Biochemist: The target is a bacterial four-helix bundle copper-binding protein: MMNAKLQSCIQACSNCAIVCQTCAAACLGEDDVKMMARCIKLDMDCADICQLAANFMARDSEYAADICRLCAQICRACGEECKKHEADHCQRCAEACMACAEECERMAG

The starting antibody Fv, numbered sequentially along each chain, is: VH: EVQLVQSGAEVKKPGESLKISCKGSGYSSDDGGIGWVRQMPGKGLEWMGMIFPFDGYTRYSPSFQGQVTISADKSITTAYLQWSSLKASDTAMYYCARRFFPSSKKSRNPWGQGTLVTVSS VL: DIVMTQTPLSSPVTLGQPASISCRSSQSLVTVDGDNDLSWLQQRPGQPPRLLIYKASNRLSGVPDRFSGSGAGTDFTLKISRVEAEDVGVYYCMQTLQAPLTFGGGTKVEIK

Structure prediction before any mutation:
């Protein structure tokens, strides 16, 4: 049975993975996709690492802290990039990434 | 014009429940995130948490986790702040605000007019 | 939680004179991109807060250029070059680097 802190981090990472995928897809629908390029790349990286972090935590991997440390770094980068864009899907993604990064930082120690 | 209009002032007794609202208008797209901020009488500002009405994603300040419920009804572009059992210490002005991450000098970050909640015996 | 400390608590100023408000964070607000996630808010008497400055130094449209923000890391300053009557109110710094979002305690600017 996972404690509340671990469960919270897993939930934040799982939600962030989905939100980042949604944001990347929405960015492809913008009029100026080139302006969104860095946001899209980071969304994809963030979605992947967040899902990996959730999986590692769920099975109590001895490497969960290391993955969370990287996840936090990528989530911080993605969140800050998304904050730079006025679109609602970017603003939503920025909040999800901030939440996930904070949870992962706590888990990494 | 992006606007947030909050429900009117409330006078309550300890132990009563309460749900106050924040209705948005003037959005051209999806509802942005709505945050709630408390200002106790004569005090500064405290971020309570936020919600994205589109998918119901919520975030709470640890100080308010379990103390209040933040919710939304995106069909009417309205966010809510709710107590199941008010305390006298909940007496405060409550503001809602849209977006805390401006992206440019033209970003619109409106605050509601505030809802005064008074809880007294 | 990131603690935000503002000084002074009160800043009485003669009309037309400058005001300077300091904000210190308990940890760096620098992002991976080199920005500082620090905002300044103004709350006029009887009104809700409004955003003036974001990312430490960027004014929103409609904010007079007599308001300027500066600083980086843990130390930030809001300056009003020539205080006008409409500038009376309480000013808050706010960090948006991580939740919970936290505010400084406020600085009351008033005309003496």
């Amino acid at each position: 049975m996972m404690n509340a802190k671990l469960q919270s981090c897993i939930q934040a990472c799982s939600n962030c993975a989905i939100v980042c995928q949604t944001c990347a897809a929405a960015c492809l629908g913008e009029d100026d996709v080139k302006m969104m390029a860095r946001c899209i790349k980071l969304d994809m990286d963030c979605a992947d690492i967040c899902q990996l972090a959730a999986n590692f935590m769920a099975r109590d991997s001895e490497y969960a802290a290391d993955i969370c440390r990287l996840c936090a770094q990528i989530c911080r980068a993605c969140g800050e990039e998304c904050k730079k864009h006025e679109a609602d899907h970017c603003q939503r993604c920025a909040e999800a990434c901030m939440a996930c990064a904070e949870e992962c930082e706590r888990m990494a120690g | 014009e992006v606007q947030l209009v909050q429900s009117g002032a409330e006078v309550k007794k300890p132990g009563e429940s309460l749900k106050i609202s924040c209705k948005g208008s003037g959005y051209s797209s999806d509802d942005g995130g709505i945050g709630w901020v408390r200002q106790m009488p004569g005090k500064g500002l405290e971020w309570m948490g936020m919600i994205f009405p589109f998918d119901g994603y919520t975030r709470y300040s640890p100080s308010f986790q379990g103390q209040v419920t933040i919710s939304a009804d995106k069909s009417i572009t309205t966010a809510y702040l709710q107590w199941s059992s008010l305390k006298a210490s909940d007496t405060a002005m409550y503001y809602c605000a849209r977006r805390f991450f401006p992206s440019s000098k033209k970003s619109r970050n409106p605050w509601g007019q505030g809802t005064l909640v008074t809880v007294s015996s | 939680d990131i603690v935000m400390t503002q000084t002074p608590l009160s800043s009485p100023v003669t009309l037309g004179q400058p005001a300077s408000i300091s904000c210190r964070s308990s940890q760096s607000l620098v992002t991976v991109d080199g920005d500082n996630d620090l905002s300044w808010l103004q709350q006029r008497p009887g009104q809700p807060p409004r955003l003036l400055i974001y990312k430490a130094s960027n004014r929103l449209s409609g904010v007079p250029d007599r308001f300027s923000g500066s600083g980086a890391g843990t130390d930030f300053t809001l300056k009003i070059s020539r205080v006008e009557a409409e500038d009376v109110g309480v000013y808050y710094c706010m960090q948006t680097l991580q939740a919970p979002l936290t505010f400084g305690g406020g600085t009351k600017v008033e005309i003496k």

Structural biologist: All structures and outcomes here are computed predictions, not experimental measurements.

Biochemist: Does VH R108K compromise binding relative to the starting design?

Structural biologist: No, it's predicted to match it. Arginine and lysine both just graze target E86, and the positive charge is preserved. The start remains our working design.

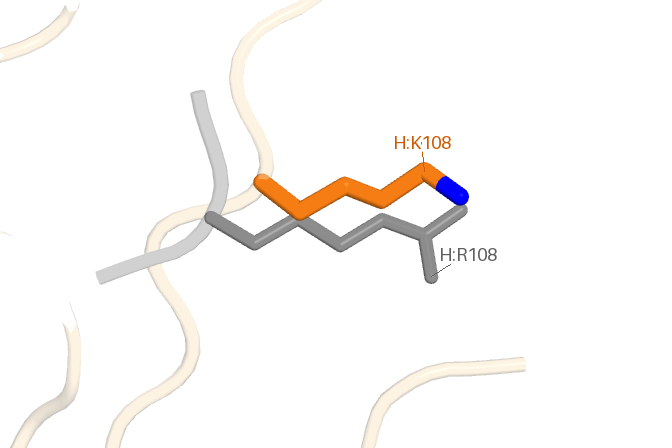
VH R108K, with the old side chain gray and the new one orange; target residues, blue in close-ups, are too distant to appear here. Dashes in these pictures mark polar contacts in a single prediction; the discussion ignores those that don't recur across predictions.

Biochemist: Tell me whether the VH R108L mutant gains or loses affinity.

Structural biologist: It loses a great deal of predicted affinity, and no reliable pose emerges. Since lysine is tolerated, positive charge or polarity may matter here, though arginine's marginal contact with target E86 hardly explains the loss.

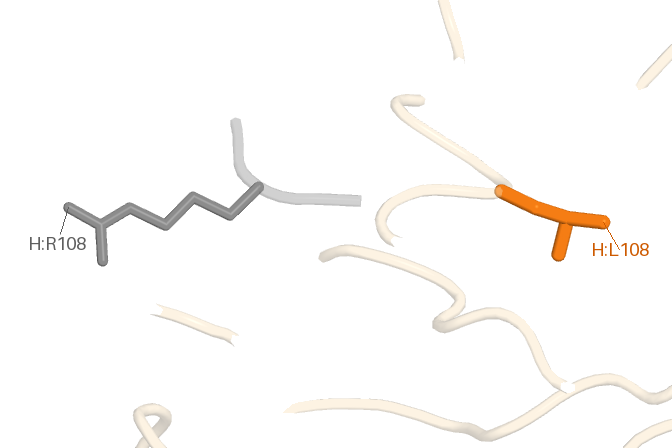
VH R108L laid onto the working design's pose, with no target residue near enough to draw.

Biochemist: Judge VL D33K: does binding drop?

Structural biologist: Yes, modelled binding drops sharply. The aspartate forms salt bridges with target R38 and K84, despite lying near E81. The mutant can't be placed with confidence, but lysine would presumably repel both former partners.

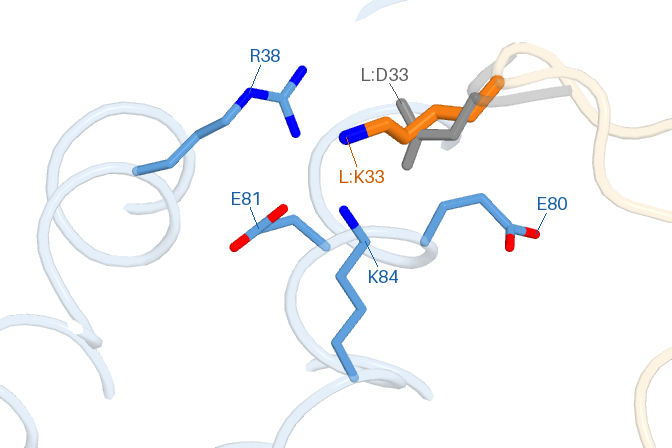
VL D33K with target R38, E80, E81 and K84.

Biochemist: Is VH M50H with VL L97A likely to make the binder stickier?

Structural biologist: No, binding is expected to stay about the same. Histidine hydrogen-bonds to target E95, where methionine packed, and VL 97 keeps its backbone hydrogen bond to target R76. Extra contacts with target D88 and R92 bring no net benefit, so neither substitution is kept.

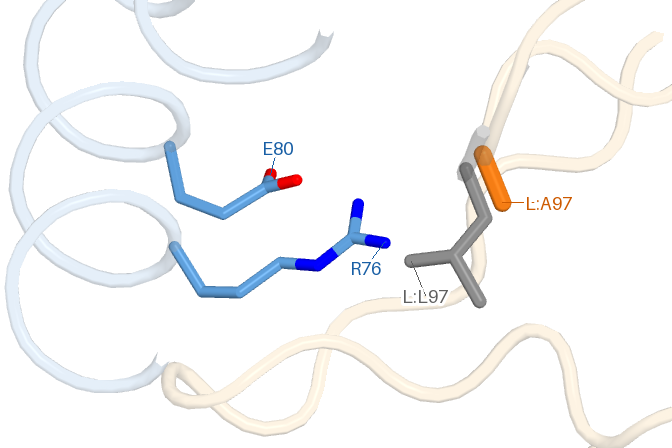
VL L97A with target R76 and E80.

Biochemist: How does VH S103A fare against the working design?

Structural biologist: It fares better in the predictions and is carried forward. This CDR-H3 serine rests against target K84 and H85 and hydrogen-bonds to E86. Alanine packs against all three, suggesting that a snug fit without a hydroxyl to desolvate is worth more than those bonds.

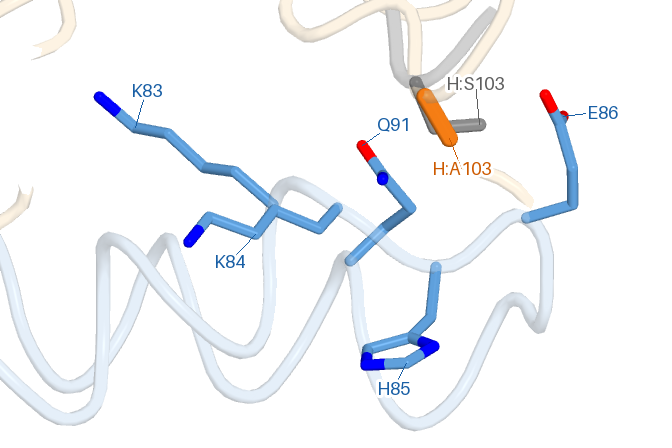
VH S103A with target K83, K84, H85, E86 and Q91.

Biochemist: What's the binding outcome of VH D55Q together with VH F101D?

Structural biologist: A large predicted reduction, with no dependable pose. Glutamine removes the charge that pairs with target R92, while aspartate replaces a ring lying against target K83, A94, E95 and M98. Either substitution could be responsible.

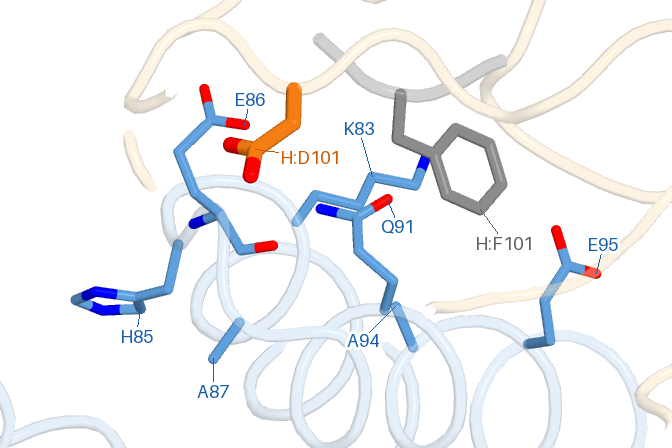
VH F101D laid onto the working design's pose, with target residues including K83, Q91, A94 and E95.

Biochemist: Does VL D37H compromise binding?

Structural biologist: Yes, severely, according to the prediction. This CDR-L1 aspartate pairs with target K83, although target E80 is close. The mutant's pose is uncertain, but a mostly neutral histidine probably can't replace that salt bridge.

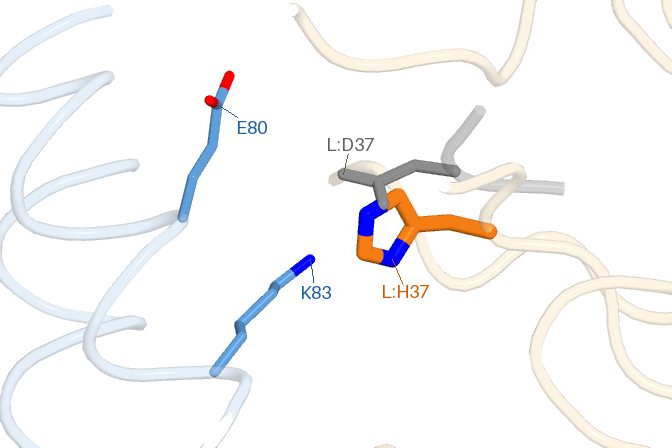
VL D37H with target E80 and K83.

Biochemist: Tell me whether VH F54G with VL L101F gains or loses affinity.

Structural biologist: It gains predicted affinity, and both substitutions join the working design. Glycine gives up the ring's packing on target R92, while the new CDR-L3 phenylalanine reaches target M98, where leucine had no lasting contact. VH also gains packing on target D88 and Q91. Aromatic rings suit methionine, but neither substitution can be credited alone.

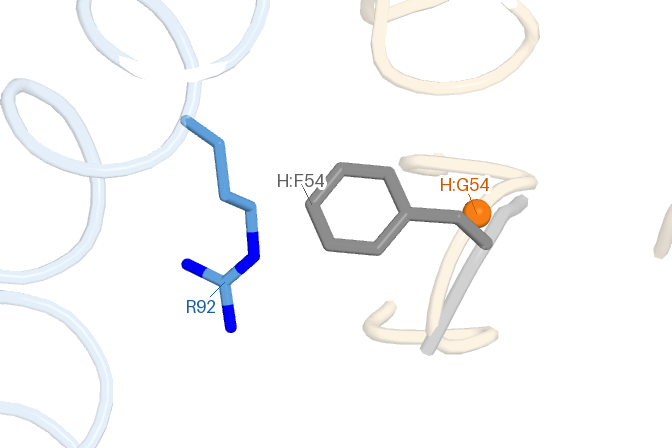
VH F54G with target R92.

Biochemist: Judge the VL D33R mutant: does binding drop?

Structural biologist: Yes, computed binding drops steeply. Arginine finds a salt bridge with target E81, but puts positive charge beside target R38 and K84, the aspartate's partners. Together with the lysine result, that suggests this site prefers an acid.

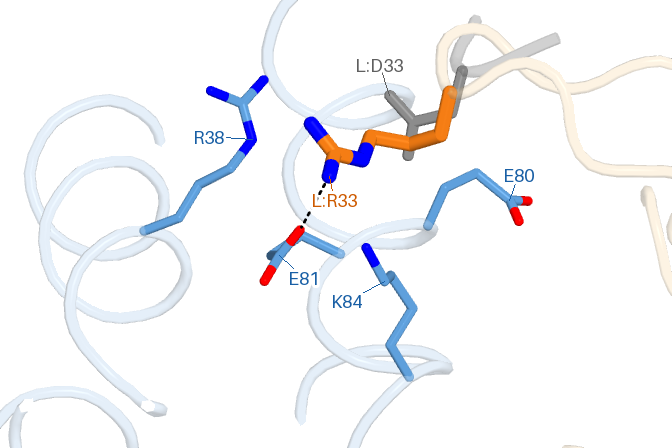
VL D33R with target R38, E80, E81 and K84.

Biochemist: Is VL A99F likely to make the binder stickier?

Structural biologist: No, predicted binding is essentially unchanged, so alanine stays. Phenylalanine keeps the backbone hydrogen bond to target E102 and adds packing on target M98, A99 and E102. Losses elsewhere, including VH R59's salt bridge to target E95, may offset that.

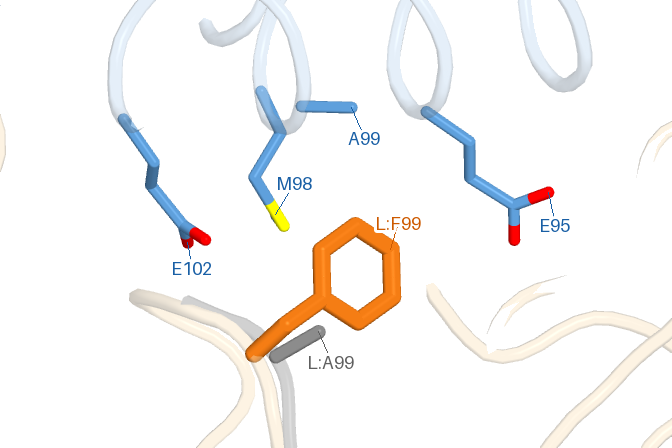
VL A99F with target E95, M98, A99 and E102.

Biochemist: Briefly, how does VH R99N fare?

Structural biologist: About equally in the model, and it isn't adopted. Arginine forms salt bridges with target E86 and D88, whereas asparagine only brushes E86 and Q91. VH Y57 gains a hydrogen bond to target E95, but the contacts don't fully explain this tolerance.

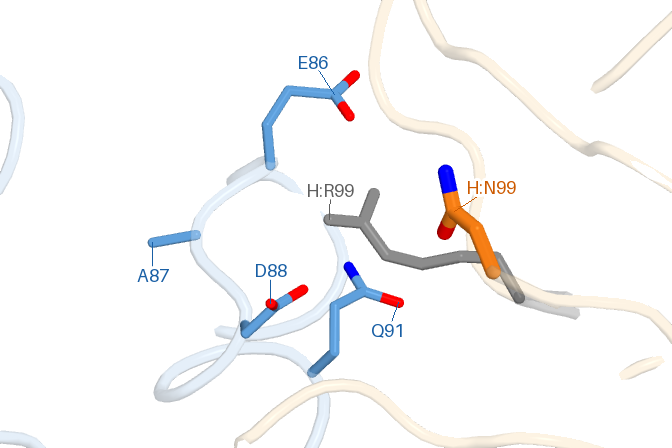
VH R99N with target E86, A87, D88 and Q91.

Biochemist: What's the binding outcome of VH G32A?

Structural biologist: No meaningful shift is predicted, so glycine remains. Either residue at this CDR-H1 position only skims target D88, apparently leaving the added methyl group little to do.

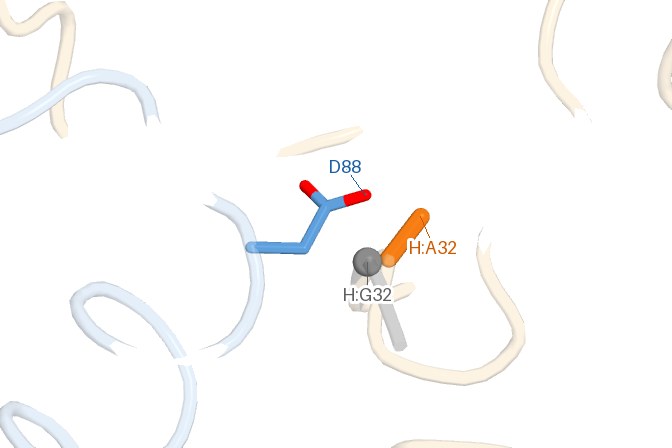
VH G32A with target D88.

Biochemist: Does VH F52T compromise binding?

Structural biologist: No, it's predicted to match the working design, which stays as it is. The CDR-H2 ring lies against target R92 and E95, and threonine retains only R92. A new hydrogen bond from the VH G33 backbone to target E95 may compensate.

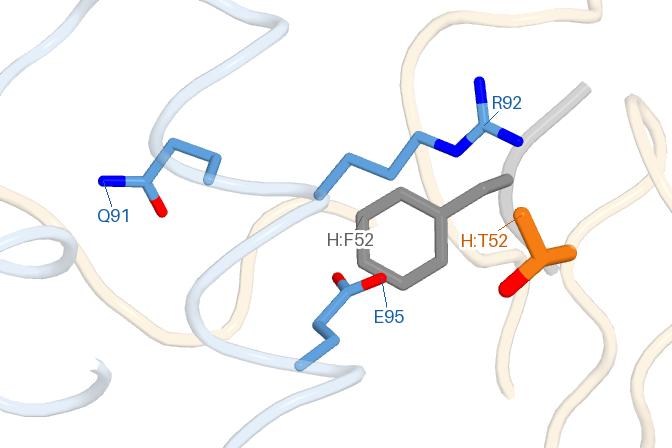
VH F52T with target Q91, R92 and E95.

Biochemist: Tell me whether VH R98K gains or loses affinity.

Structural biologist: Neither; modelled affinity is about the same, and arginine stays. Both side chains form a salt bridge with target D88, so either positive group seems adequate.

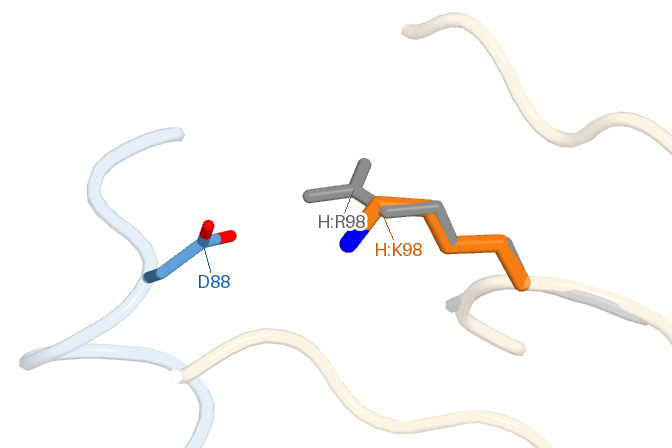
VH R98K with target D88.

Biochemist: Judge VH F101S: does binding drop?

Structural biologist: No, predicted binding holds steady, though serine isn't kept. Phenylalanine packs against target K83, Q91, A94 and M98, while serine scarcely reaches K83 and Q91, so the contacts don't account for this. The earlier double mutant's decline may therefore reflect the new charge at VH 101, or VH D55Q, more than the missing ring.

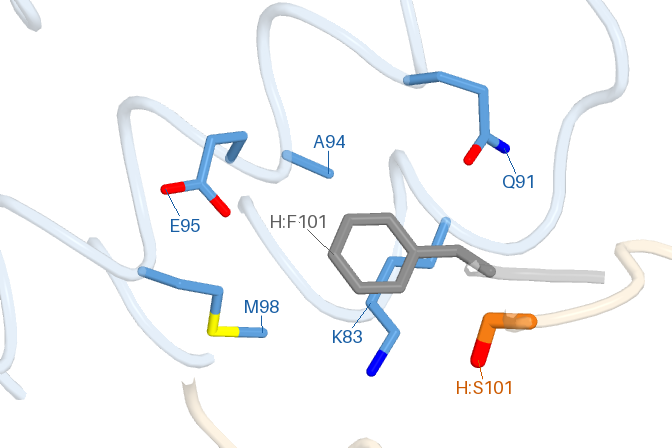
VH F101S with target K83, Q91, A94, E95 and M98.

Biochemist: Is VH D55K likely to make the binder stickier?

Structural biologist: No, it's expected to be far less sticky, and it has no trustworthy pose. The CDR-H2 aspartate forms a salt bridge with target R92, and lysine probably turns that attraction into repulsion.

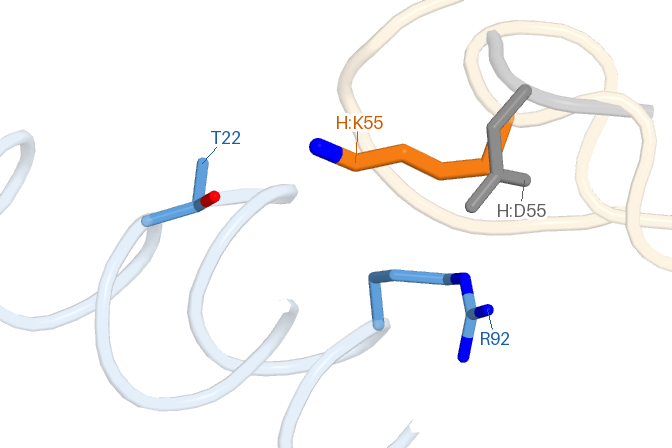
VH D55K laid onto the working design's pose, with target T22 and R92.

Biochemist: How does VL A99G fare against the working design?

Structural biologist: It fares far better in the predictions and is adopted. The backbone hydrogen bond to target E102 persists, and VH Y57 gains one to target E95, though that also appears in mutants that don't improve. Since alanine and phenylalanine perform alike, glycine's backbone freedom may help CDR-L3 settle, but the contacts don't establish that.

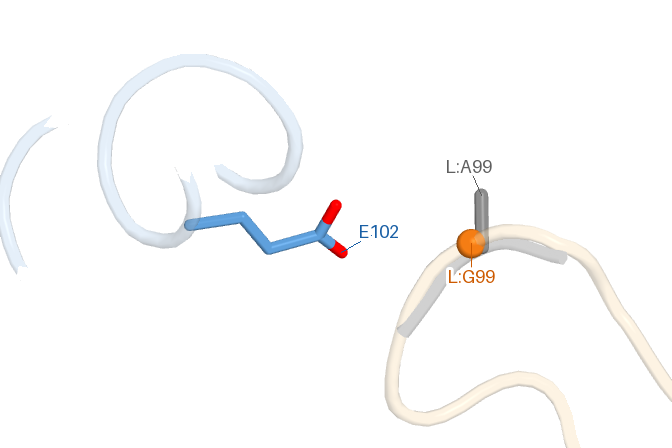
VL A99G with target E102.

Biochemist: Which design is best overall?

Structural biologist: The one carrying VH F54G, VH S103A, VL A99G and VL L101F, which is predicted to bind far better than the start, with a confidently modelled interface: VH: EVQLVQSGAEVKKPGESLKISCKGSGYSSDDGGIGWVRQMPGKGLEWMGMIFPGDGYTRYSPSFQGQVTISADKSITTAYLQWSSLKASDTAMYYCARRFFPASKKSRNPWGQGTLVTVSS VL: DIVMTQTPLSSPVTLGQPASISCRSSQSLVTVDGDNDLSWLQQRPGQPPRLLIYKASNRLSGVPDRFSGSGAGTDFTLKISRVEAEDVGVYYCMQTLQGPFTFGGGTKVEIK

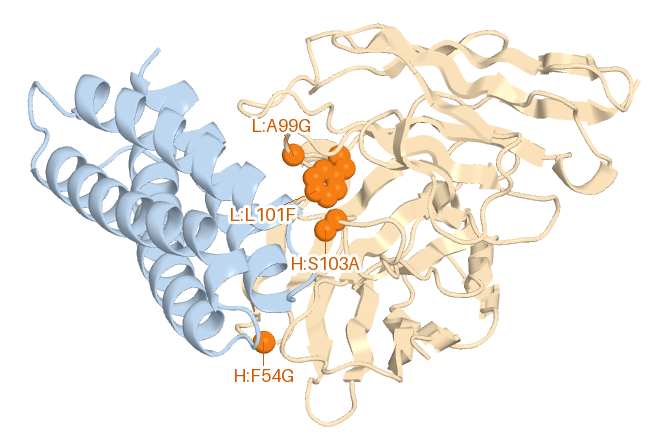
The whole final complex, with the target pale blue, the binder pale orange and side chains that differ from the start as orange spheres.

Biochemist: What does this target want from a binder?

Structural biologist: The predictions favor acids facing its basic residues: VL D33 at target K84, VL D37 at target K83 and VH D55 at target R92. They also favor small residues at two spots, alanine at VH 103 against target K84, H85 and E86, and glycine at VL 99 beside target E102. Phenylalanine at VL 101, against target M98, is favored in combination with glycine at VH 54.

Some well-connected positions are forgiving: taken singly, VH 52 accepts threonine, VH 98 lysine, VH 99 asparagine and VH 101 serine. The predictions argue against positive charge at VL 33 or VH 55, histidine at VL 37, and VH D55Q combined with VH F101D. At VH 108, they favor arginine or lysine over leucine, even though that position hardly meets the target.